# Side-chain replacements in an antibody Fv against a YcgL domain-containing protein

Target, the YcgL domain-containing protein NCTC12872_00483 from Gammaproteobacteria (possibly a single domain of it): MICAIYRSSKKEGMYLYIEKKEDFSSLPEELLNSFGKPQFAMLFNLKGEKQLRIASNDEVLNTIKQQGFYLQVPPLPENLLNSLK

Starting antibody Fv: VH: DVQLQESGPSLVKPSQTLSLTCSVTGDPFPKDVWSWIRKFPGNRLEYMGYVTYDGSTIYNPSLKSRISITRDTSKNQYYLDLNSVTTEDTATYYCANYDGEYWGQGTLVTVSA VL: DIVLTQSPATLSVTPGNSVSLSCRASQSIDLYIHWYQQKSHESPRLLIKYLAMWESGIPSRFRGRGRGTRFRLSINSVETEDFGMYFCQQTDSFPITFGGGTKLEIK

In silico complex, binder last:
Amino acid sequence: MICAIYRSSKKEGMYLYIEKKEDFSSLPEELLNSFGKPQFAMLFNLKGEKQLRIASNDEVLNTIKQQGFYLQVPPLPENLLNSLK
Amino acid sequence: DVQLQESGPSLVKPSQTLSLTCSVTGDPFPKDVWSWIRKFPGNRLEYMGYVTYDGSTIYNPSLKSRISITRDTSKNQYYLDLNSVTTEDTATYYCANYDGEYWGQGTLVTVSA
Amino acid sequence: DIVLTQSPATLSVTPGNSVSLSCRASQSIDLYIHWYQQKSHESPRLLIKYLAMWESGIPSRFRGRGRGTRFRLSINSVETEDFGMYFCQQTDSFPITFGGGTKLEIK
């Protein structure tokens, strides 16, 4: 599977993975609104030799097949980091 | 896969320090964040605090003067110390990763004279 | 502290029917809401993270919805293994907090 990866316009470090470029129909409207306007970053082959740094390619592939998208959230959301200081 | 196990005493006297260990086995994500959560009688959950992948800690303000969370990265172990306990600290204690994907089985700690 | 108010406290349902569990936040928590199931003598089990994303292995009959301060977990066609406690959690603001829970029980 080749997926399309989008950067969040609202939330730094948040990425959205979908199977078909520009097809956001699998996302609940309220989730997409929170994510912001998707900014295309790249196409990525989940069955290729290159590996994602933050998750296994198989985990992302299976999630997209199950629910139509994969949402990558940074380990500590910016709002909690801001609360630290 | 990733497994968590809490260990420590099940009975602690008032005014003593409650000390628990969370042992993480399997293949945990290197930048994960590890938390302690407790469940009081009556099903109330309280988030106690966490330690980040860079060693920073954050504690619930209700516990800040009494709580310490530490780690030993070579052993994949995470420690909870809660000082000056009272009967109000009787609860089931869990360790979990920040995202809540993995939880230990929980350990009941009773604070009683 | 952000208070999460769950309702109803107890919900009785016949297997096969659908239910909706409510979680109301004292202020906006954006997409930073998560749902857990906890059965007697078990640890919490993550069902839904970040508003609507399924945790691995969670059946599609569980669905998270909501915005702002009002959130719901729906369970379509409740199965016998679904009975137990359900908790919402917010990670928008420190300290991280949980709701008081909804008990889902057989009618």
């Amino acid at each position: 599977m080749i997926c399309a990866i989008y950067r969040s316009s609202k939330k730094e470090g948040m990425y959205l993975y979908i199977e078909k470029k520009e097809d956001f129909s699998s996302l609940p409207e309220e989730l997409l609104n929170s994510f912001g306007k998707p900014q295309f970053a790249m196409l990525f082959n989940l069955k290729g030799e290159k590996q994602l740094r933050i998750a296994s390619n198989d985990e992302v592939l299976n999630t997209i097949k199950q629910q139509g998208f994969y949402l990558q959230v940074p380990p500590l959301p910016e709002n909690l980091l801001n609360s630290l200081k | 896969d990733v497994q968590l196990q809490e260990s420590g005493p099940s009975l602690v006297k008032p005014s003593q320090t409650l000390s628990l260990t969370c042992s993480v086995t399997g293949d945990p994500f290197p930048k994960d964040v590890w938390s302690w959560i407790r469940k009081f009688p009556g099903n109330r959950l309280e988030y106690m605090g966490y330690v980040t992948y860079d060693g920073s800690t954050i504690y619930n303000p209700s516990l800040k003067s009494r709580i310490s969370i530490t780690r030993d990265t070579s052993k994949n172990q995470y420690y909870l110390d809660l000082n000056s306990v009272t009967t109000e600290d009787t609860a089931t204690y869990y360790c979990a990763n920040y995202d809540g994907e993995y939880w230990g089985q929980g350990t009941l700690v009773t604070v009683s004279a | 502290d952000i208070v999460l108010t769950q309702s109803p406290a107890t919900l009785s349902v016949t297997p096969g029917n659908s239910v909706s569990l409510s979680c109301r936040a004292s202020q906006s928590i954006d997409l930073y809401i998560h749902w857990y199931q906890q059965k007697s003598h078990e640890s919490p089990r993550l069902l839904i993270k970040y508003l609507a994303m399924w945790e691995s292995g969670i059946p599609s009959r569980f669905r998270g919805r909501g915005r702002g301060t009002r959130f719901r977990l729906s369970i379509n066609s409740v199965e016998t293994e679904d009975f137990g406690m359900y908790f919402c959690q917010q990670t928008d603001s420190f300290p991280i907090t949980f709701g008081g829970g909804t008990k889902l029980e057989i009618k």

The target site comprised strand residues Met14, Tyr70 and Leu71, helical patches around Glu30, Gln66 and Leu80, and loops carrying Lys11 and Val73 to Pro77. The light chain covered the strands and neighboring helices, while the heavy chain lay mainly over target Leu76 to Leu84. Residues were numbered sequentially along each chain.

None of these antibodies was made or assayed, and all structures and binding effects were computed. Each candidate was built from the running best and compared with it.

## The light-chain loops and their heavy-chain neighbors

Light-chain Y50R with L51I scored far below the starting design. In CDR-L2, Tyr50 had rested on target Leu71 and Val73, and Leu51 on target Glu30 and Leu31. The candidate could not be placed reliably on the target. A charge against hydrophobic side chains was a plausible cause, although the two replacements could not be separated.

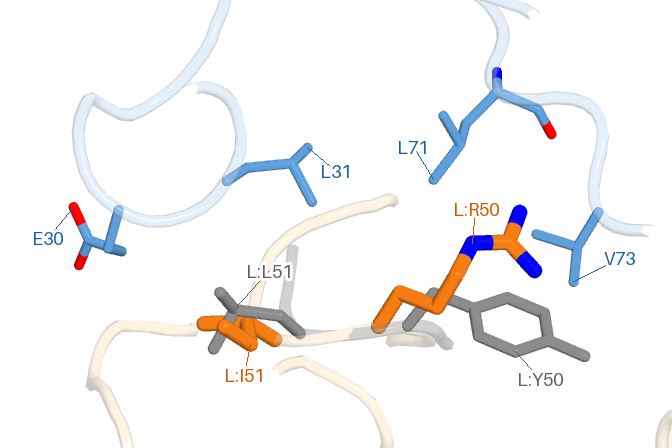
Light-chain Y50R and L51I, overlaid on the earlier pose near target Glu30, Leu31, Leu71 and Val73, with old side chains gray, new ones orange and target residues blue. In every panel, a dashed line is a polar contact in that particular model; the discussion ignores those that don't recur across predictions.

Light-chain S93G left predicted affinity about level. This CDR-L3 serine had only grazed target Asn79 and Leu80, and glycine made no lasting contact, so the side chain seemed to contribute little. The starting design remained the running best.

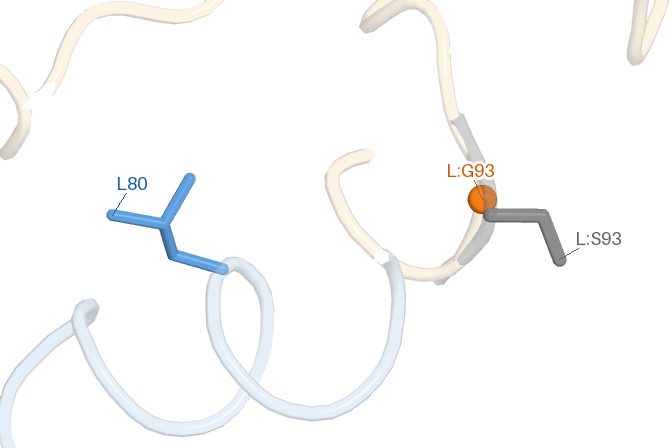
Light-chain S93G beside target Leu80.

Predicted affinity fell with light-chain Y32R. The CDR-L1 tyrosine had packed against target Lys11 and Asn79, whereas arginine hydrogen-bonded to the backbone of target Pro74. The pose shifted, and heavy-chain Ile58 lost target Leu84 while light-chain Gly66 lost its bond to target Glu30. The new bond apparently could not replace the ring's packing.

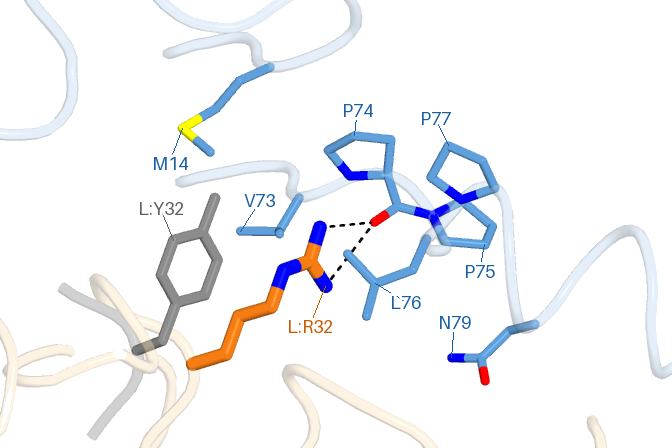
Light-chain Y32R with target Met14, Val73 to Pro77 and Asn79.

Heavy-chain I58Y with light-chain L51V was computed to be roughly neutral and was not kept. Tyrosine in CDR-H2 met target Leu84 as isoleucine had, while the shorter valine retained target Leu31 but not Glu30. New contacts elsewhere, including hydrogen bonds to target Asn79 and Ser83, brought no net benefit.

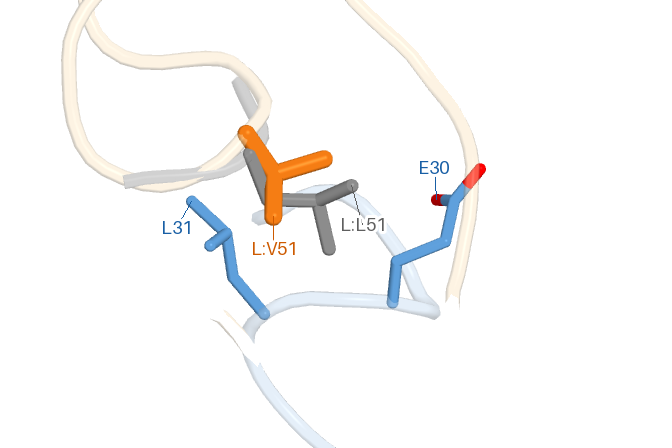
Light-chain L51V near target Glu30 and Leu31.

Light-chain L31N with W54A produced a large predicted loss. The leucine had nestled among target Lys11, Met14, Leu31 and Ser34, and the tryptophan had covered target Gln66 and Gln67. No dependable pose was found afterward. Both replacements removed nonpolar surface, and either could have been responsible.

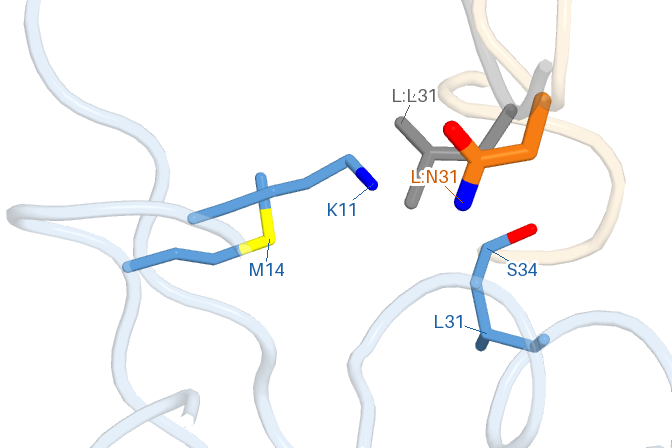
Light-chain L31N, overlaid on the earlier pose among target Lys11, Met14, Leu31 and Ser34.

Light-chain Y50K alone was predicted to weaken binding greatly. With lysine replacing the ring on target Leu71 and Val73, the antibody again had no reliable placement. This isolated position 50 as sensitive, probably because a flexible, charged chain covered that hydrophobic patch poorly.

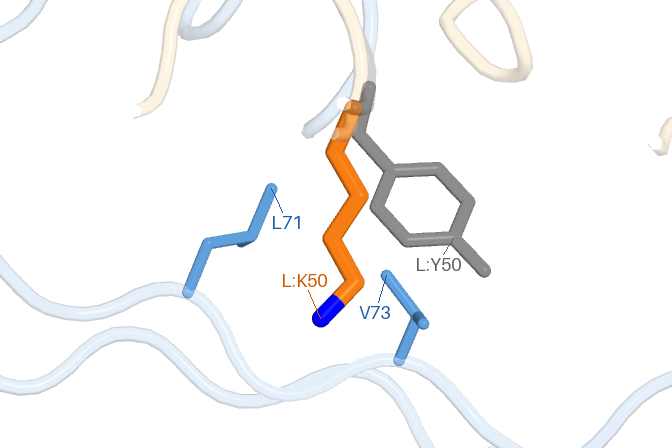
Light-chain Y50K near target Leu71 and Val73.

Heavy-chain F29Y scored about the same as the starting design, which stayed the running best. The CDR-H1 phenylalanine had touched target Ile54, and tyrosine held no steady contact, suggesting that this packing was dispensable.

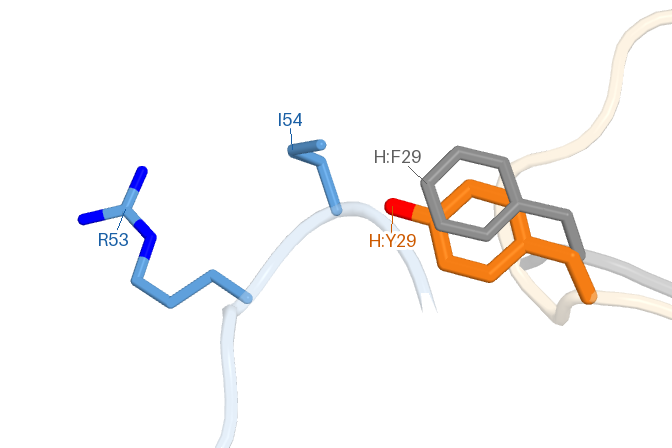
Heavy-chain F29Y near target Arg53 and Ile54.

## The edge at target Glu59, Gln66 and Gln67

Heavy-chain E101R with light-chain W54L raised predicted affinity and became the running best. In CDR-H3, Glu101 had sat near the like charge of target Glu59, and arginine turned that encounter into a salt bridge. Light-chain Leu54 gave up packing on target Gln67 but kept the backbone hydrogen bond to it and the packing on Gln66. Light-chain Glu55, however, now approached target Glu59. Charge reversal was an attractive explanation, but neither replacement was tried alone.

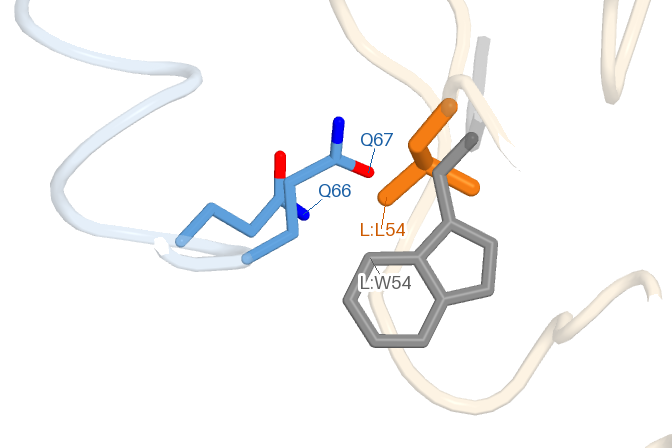
Light-chain W54L beside target Gln66 and Gln67.

Heavy-chain R101N with light-chain M53Q made little predicted difference and was not adopted. The salt bridge disappeared, as did the approach of light-chain Glu55 to target Glu59. Glutamine preserved methionine's packing on target Thr63, Tyr70 and Leu71, and added hydrogen bonds to Gln67 and the Leu71 backbone. Either these changes offset one another, or the salt bridge mattered less than removing the original glutamate.

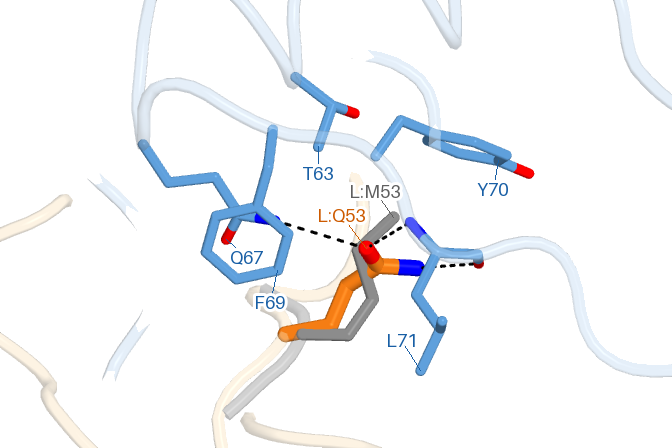
Light-chain M53Q among target Thr63, Gln67, Phe69, Tyr70 and Leu71.

## The segment from target Leu76 to Leu84

Heavy-chain Y50F with light-chain I96L scored above the running best, and both were carried forward. Phenylalanine in CDR-H2 stayed on target Leu76 without the hydroxyl, although heavy-chain Tyr98 lost that contact. In CDR-L3, leucine packed against target Leu80, which isoleucine had scarcely reached. A better nonpolar fit to these leucines was the likely reason, with the credit undivided.

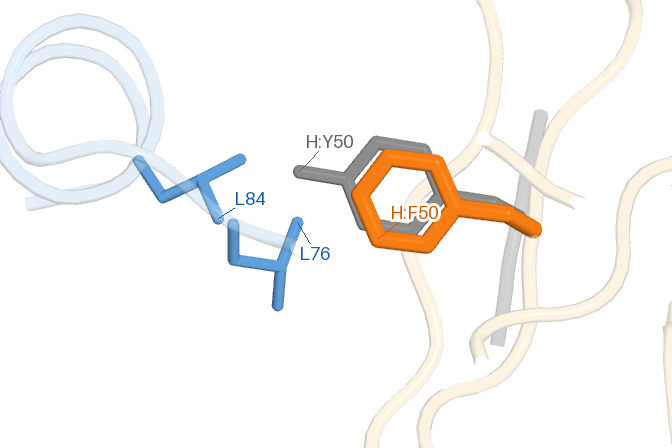
Heavy-chain Y50F with target Leu76 and Leu84.

Light-chain T91G gave a predicted gain and joined the running best. This CDR-L3 position hydrogen-bonded to target Asn79 through its backbone, so glycine kept the bond. Heavy-chain Ile58 gained target Ser83, while heavy-chain Tyr98 lost target Pro75. The contacts did not clearly explain the gain, though removing the branched side chain may have let the loop settle.

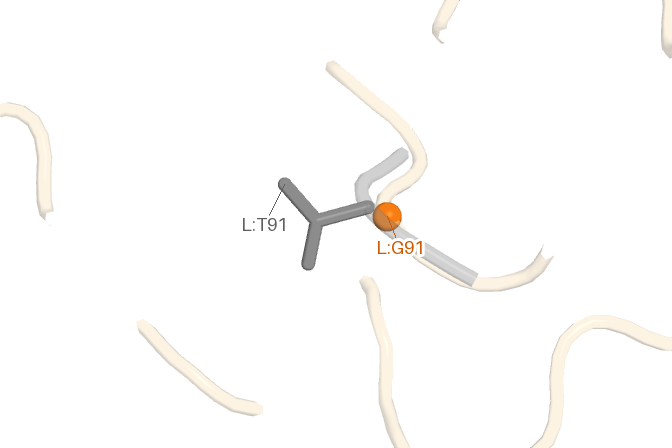
Light-chain T91G, with no target residue close enough to be drawn.

## CDR-H1 and the light-chain face

Light-chain Y50K with L54T was computed to be strongly unfavorable. Lysine reached target Val73 but no longer Leu71. Threonine kept the backbone bond to target Gln67 and added another hydrogen bond to it, but lost the packing on Gln66. Light-chain Leu31 and Tyr32 also shed contacts. Given its earlier effect alone, the lysine probably accounted for much of the loss.

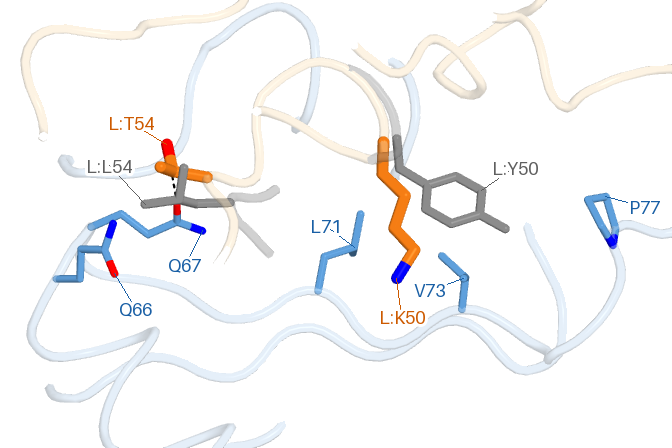
Light-chain Y50K and L54T with target Gln66, Gln67, Leu71, Val73 and Pro77.

Heavy-chain F29D with light-chain L54R scored below the running best. Phe29, which by then rested on target Pro75, gave way to an aspartate with no stable partner. Arginine retained the backbone bond to target Gln67 and packed on that residue instead of Gln66. Both replacements exchanged nonpolar packing groups for charges without forming a salt bridge, which may have been the cost.

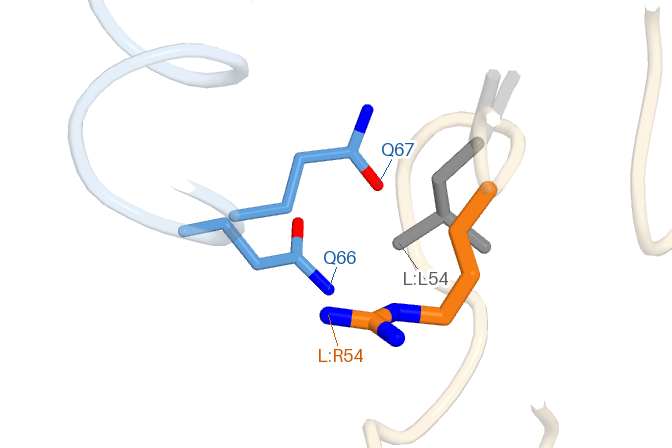
Light-chain L54R beside target Gln66 and Gln67.

Predicted affinity dropped sharply with heavy-chain V33I and light-chain Y50I. The larger CDR-H1 residue met target Leu76 instead of Pro75, and heavy-chain Phe29 and Tyr98 lost target Pro75 and Pro77, respectively. Light-chain Ile50 still touched target Leu71 and Val73. If position 50 caused the loss, hydrophobicity alone was insufficient there, and the breadth of the ring presumably mattered.

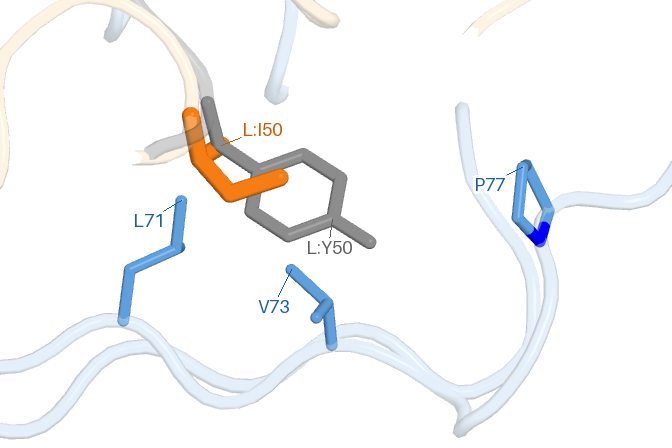
Light-chain Y50I with target Leu71, Val73 and Pro77.

Heavy-chain D32K with light-chain L31Y scored far below the running best. The CDR-H1 aspartate had only brushed target Pro75, and lysine found no steady partner. Tyrosine kept leucine's contacts with target Lys11, Met14, Leu31 and Ser34, but light-chain Tyr32 lost target Lys11, and heavy-chain Phe29 moved from target Pro75 to Arg53 and Ala55. Crowding by the larger ring was possible, although the contacts did not account for so large a loss.

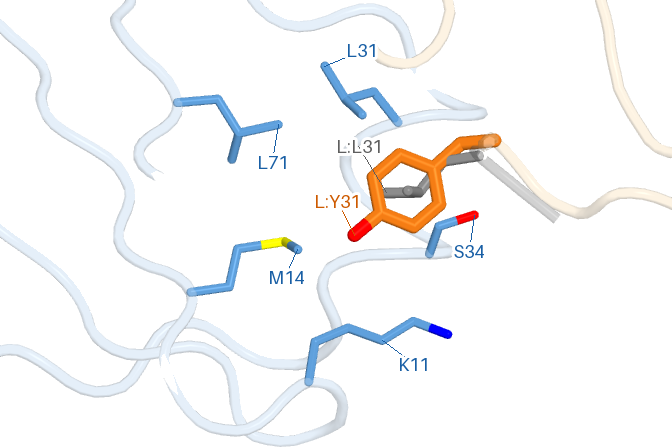
Light-chain L31Y among target Lys11, Met14, Leu31, Ser34 and Leu71.

Heavy-chain V33P with light-chain Y50H was predicted to weaken binding severely. Proline lost valine's contact with target Pro75, and histidine held target Val73 but not Leu71. Light-chain Tyr32 also came away from target Asn79. The smaller, more polar ring seemed a poor substitute for tyrosine, though proline may also have disturbed CDR-H1.

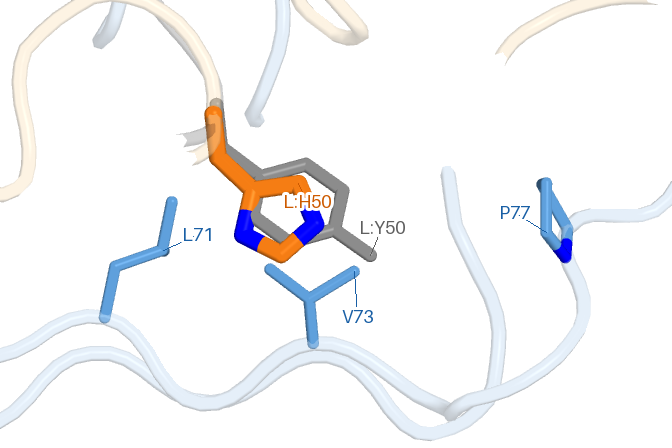
Light-chain Y50H with target Leu71, Val73 and Pro77.

## The resulting interface

The best design overall carried heavy-chain Y50F and E101R with light-chain W54L, T91G and I96L. It scored far above the starting design, and its interface was modelled with confidence.

Its sequence: VH: DVQLQESGPSLVKPSQTLSLTCSVTGDPFPKDVWSWIRKFPGNRLEYMGFVTYDGSTIYNPSLKSRISITRDTSKNQYYLDLNSVTTEDTATYYCANYDGRYWGQGTLVTVSA VL: DIVLTQSPATLSVTPGNSVSLSCRASQSIDLYIHWYQQKSHESPRLLIKYLAMLESGIPSRFRGRGRGTRFRLSINSVETEDFGMYFCQQGDSFPLTFGGGTKLEIK

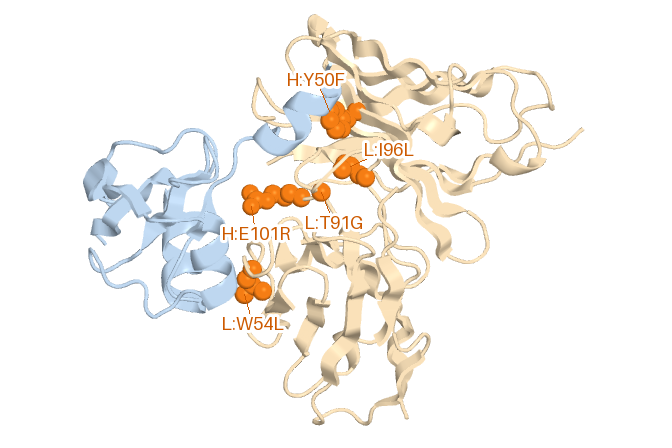
The whole final complex, with the target pale blue, the binder pale orange and side chains differing from the start as orange spheres.

The predictions favored tyrosine at light-chain 50, spanning target Leu71 and Val73, most clearly of all. Every candidate that replaced it scored far lower, although only lysine was tried alone. They also favored tyrosine over arginine at light-chain 32, against target Lys11 and Asn79. With less certainty, they favored leucine at light-chain 31, beside target Met14, and valine at heavy-chain 33, on target Pro75.

Along target Leu76 to Leu80, the preferred combination was nonpolar phenylalanine at heavy-chain 50 and leucine at light-chain 96, with glycine at light-chain 91 bonding to target Asn79 through its backbone. Near target Glu59, arginine or asparagine at heavy-chain 101 appeared acceptable, and leucine sufficed at light-chain 54 against target Gln66, though each was seen only in combination. Light-chain 93 tolerated glycine, and heavy-chain 29 tyrosine.

The features to avoid, on these predictions, were charged side chains in place of the light-chain tyrosines, a smaller residue over target Leu71, polar or bulkier replacements at light-chain 31, and probably an acid facing target Glu59. Additional hydrogen bonds generally did not make up for lost packing.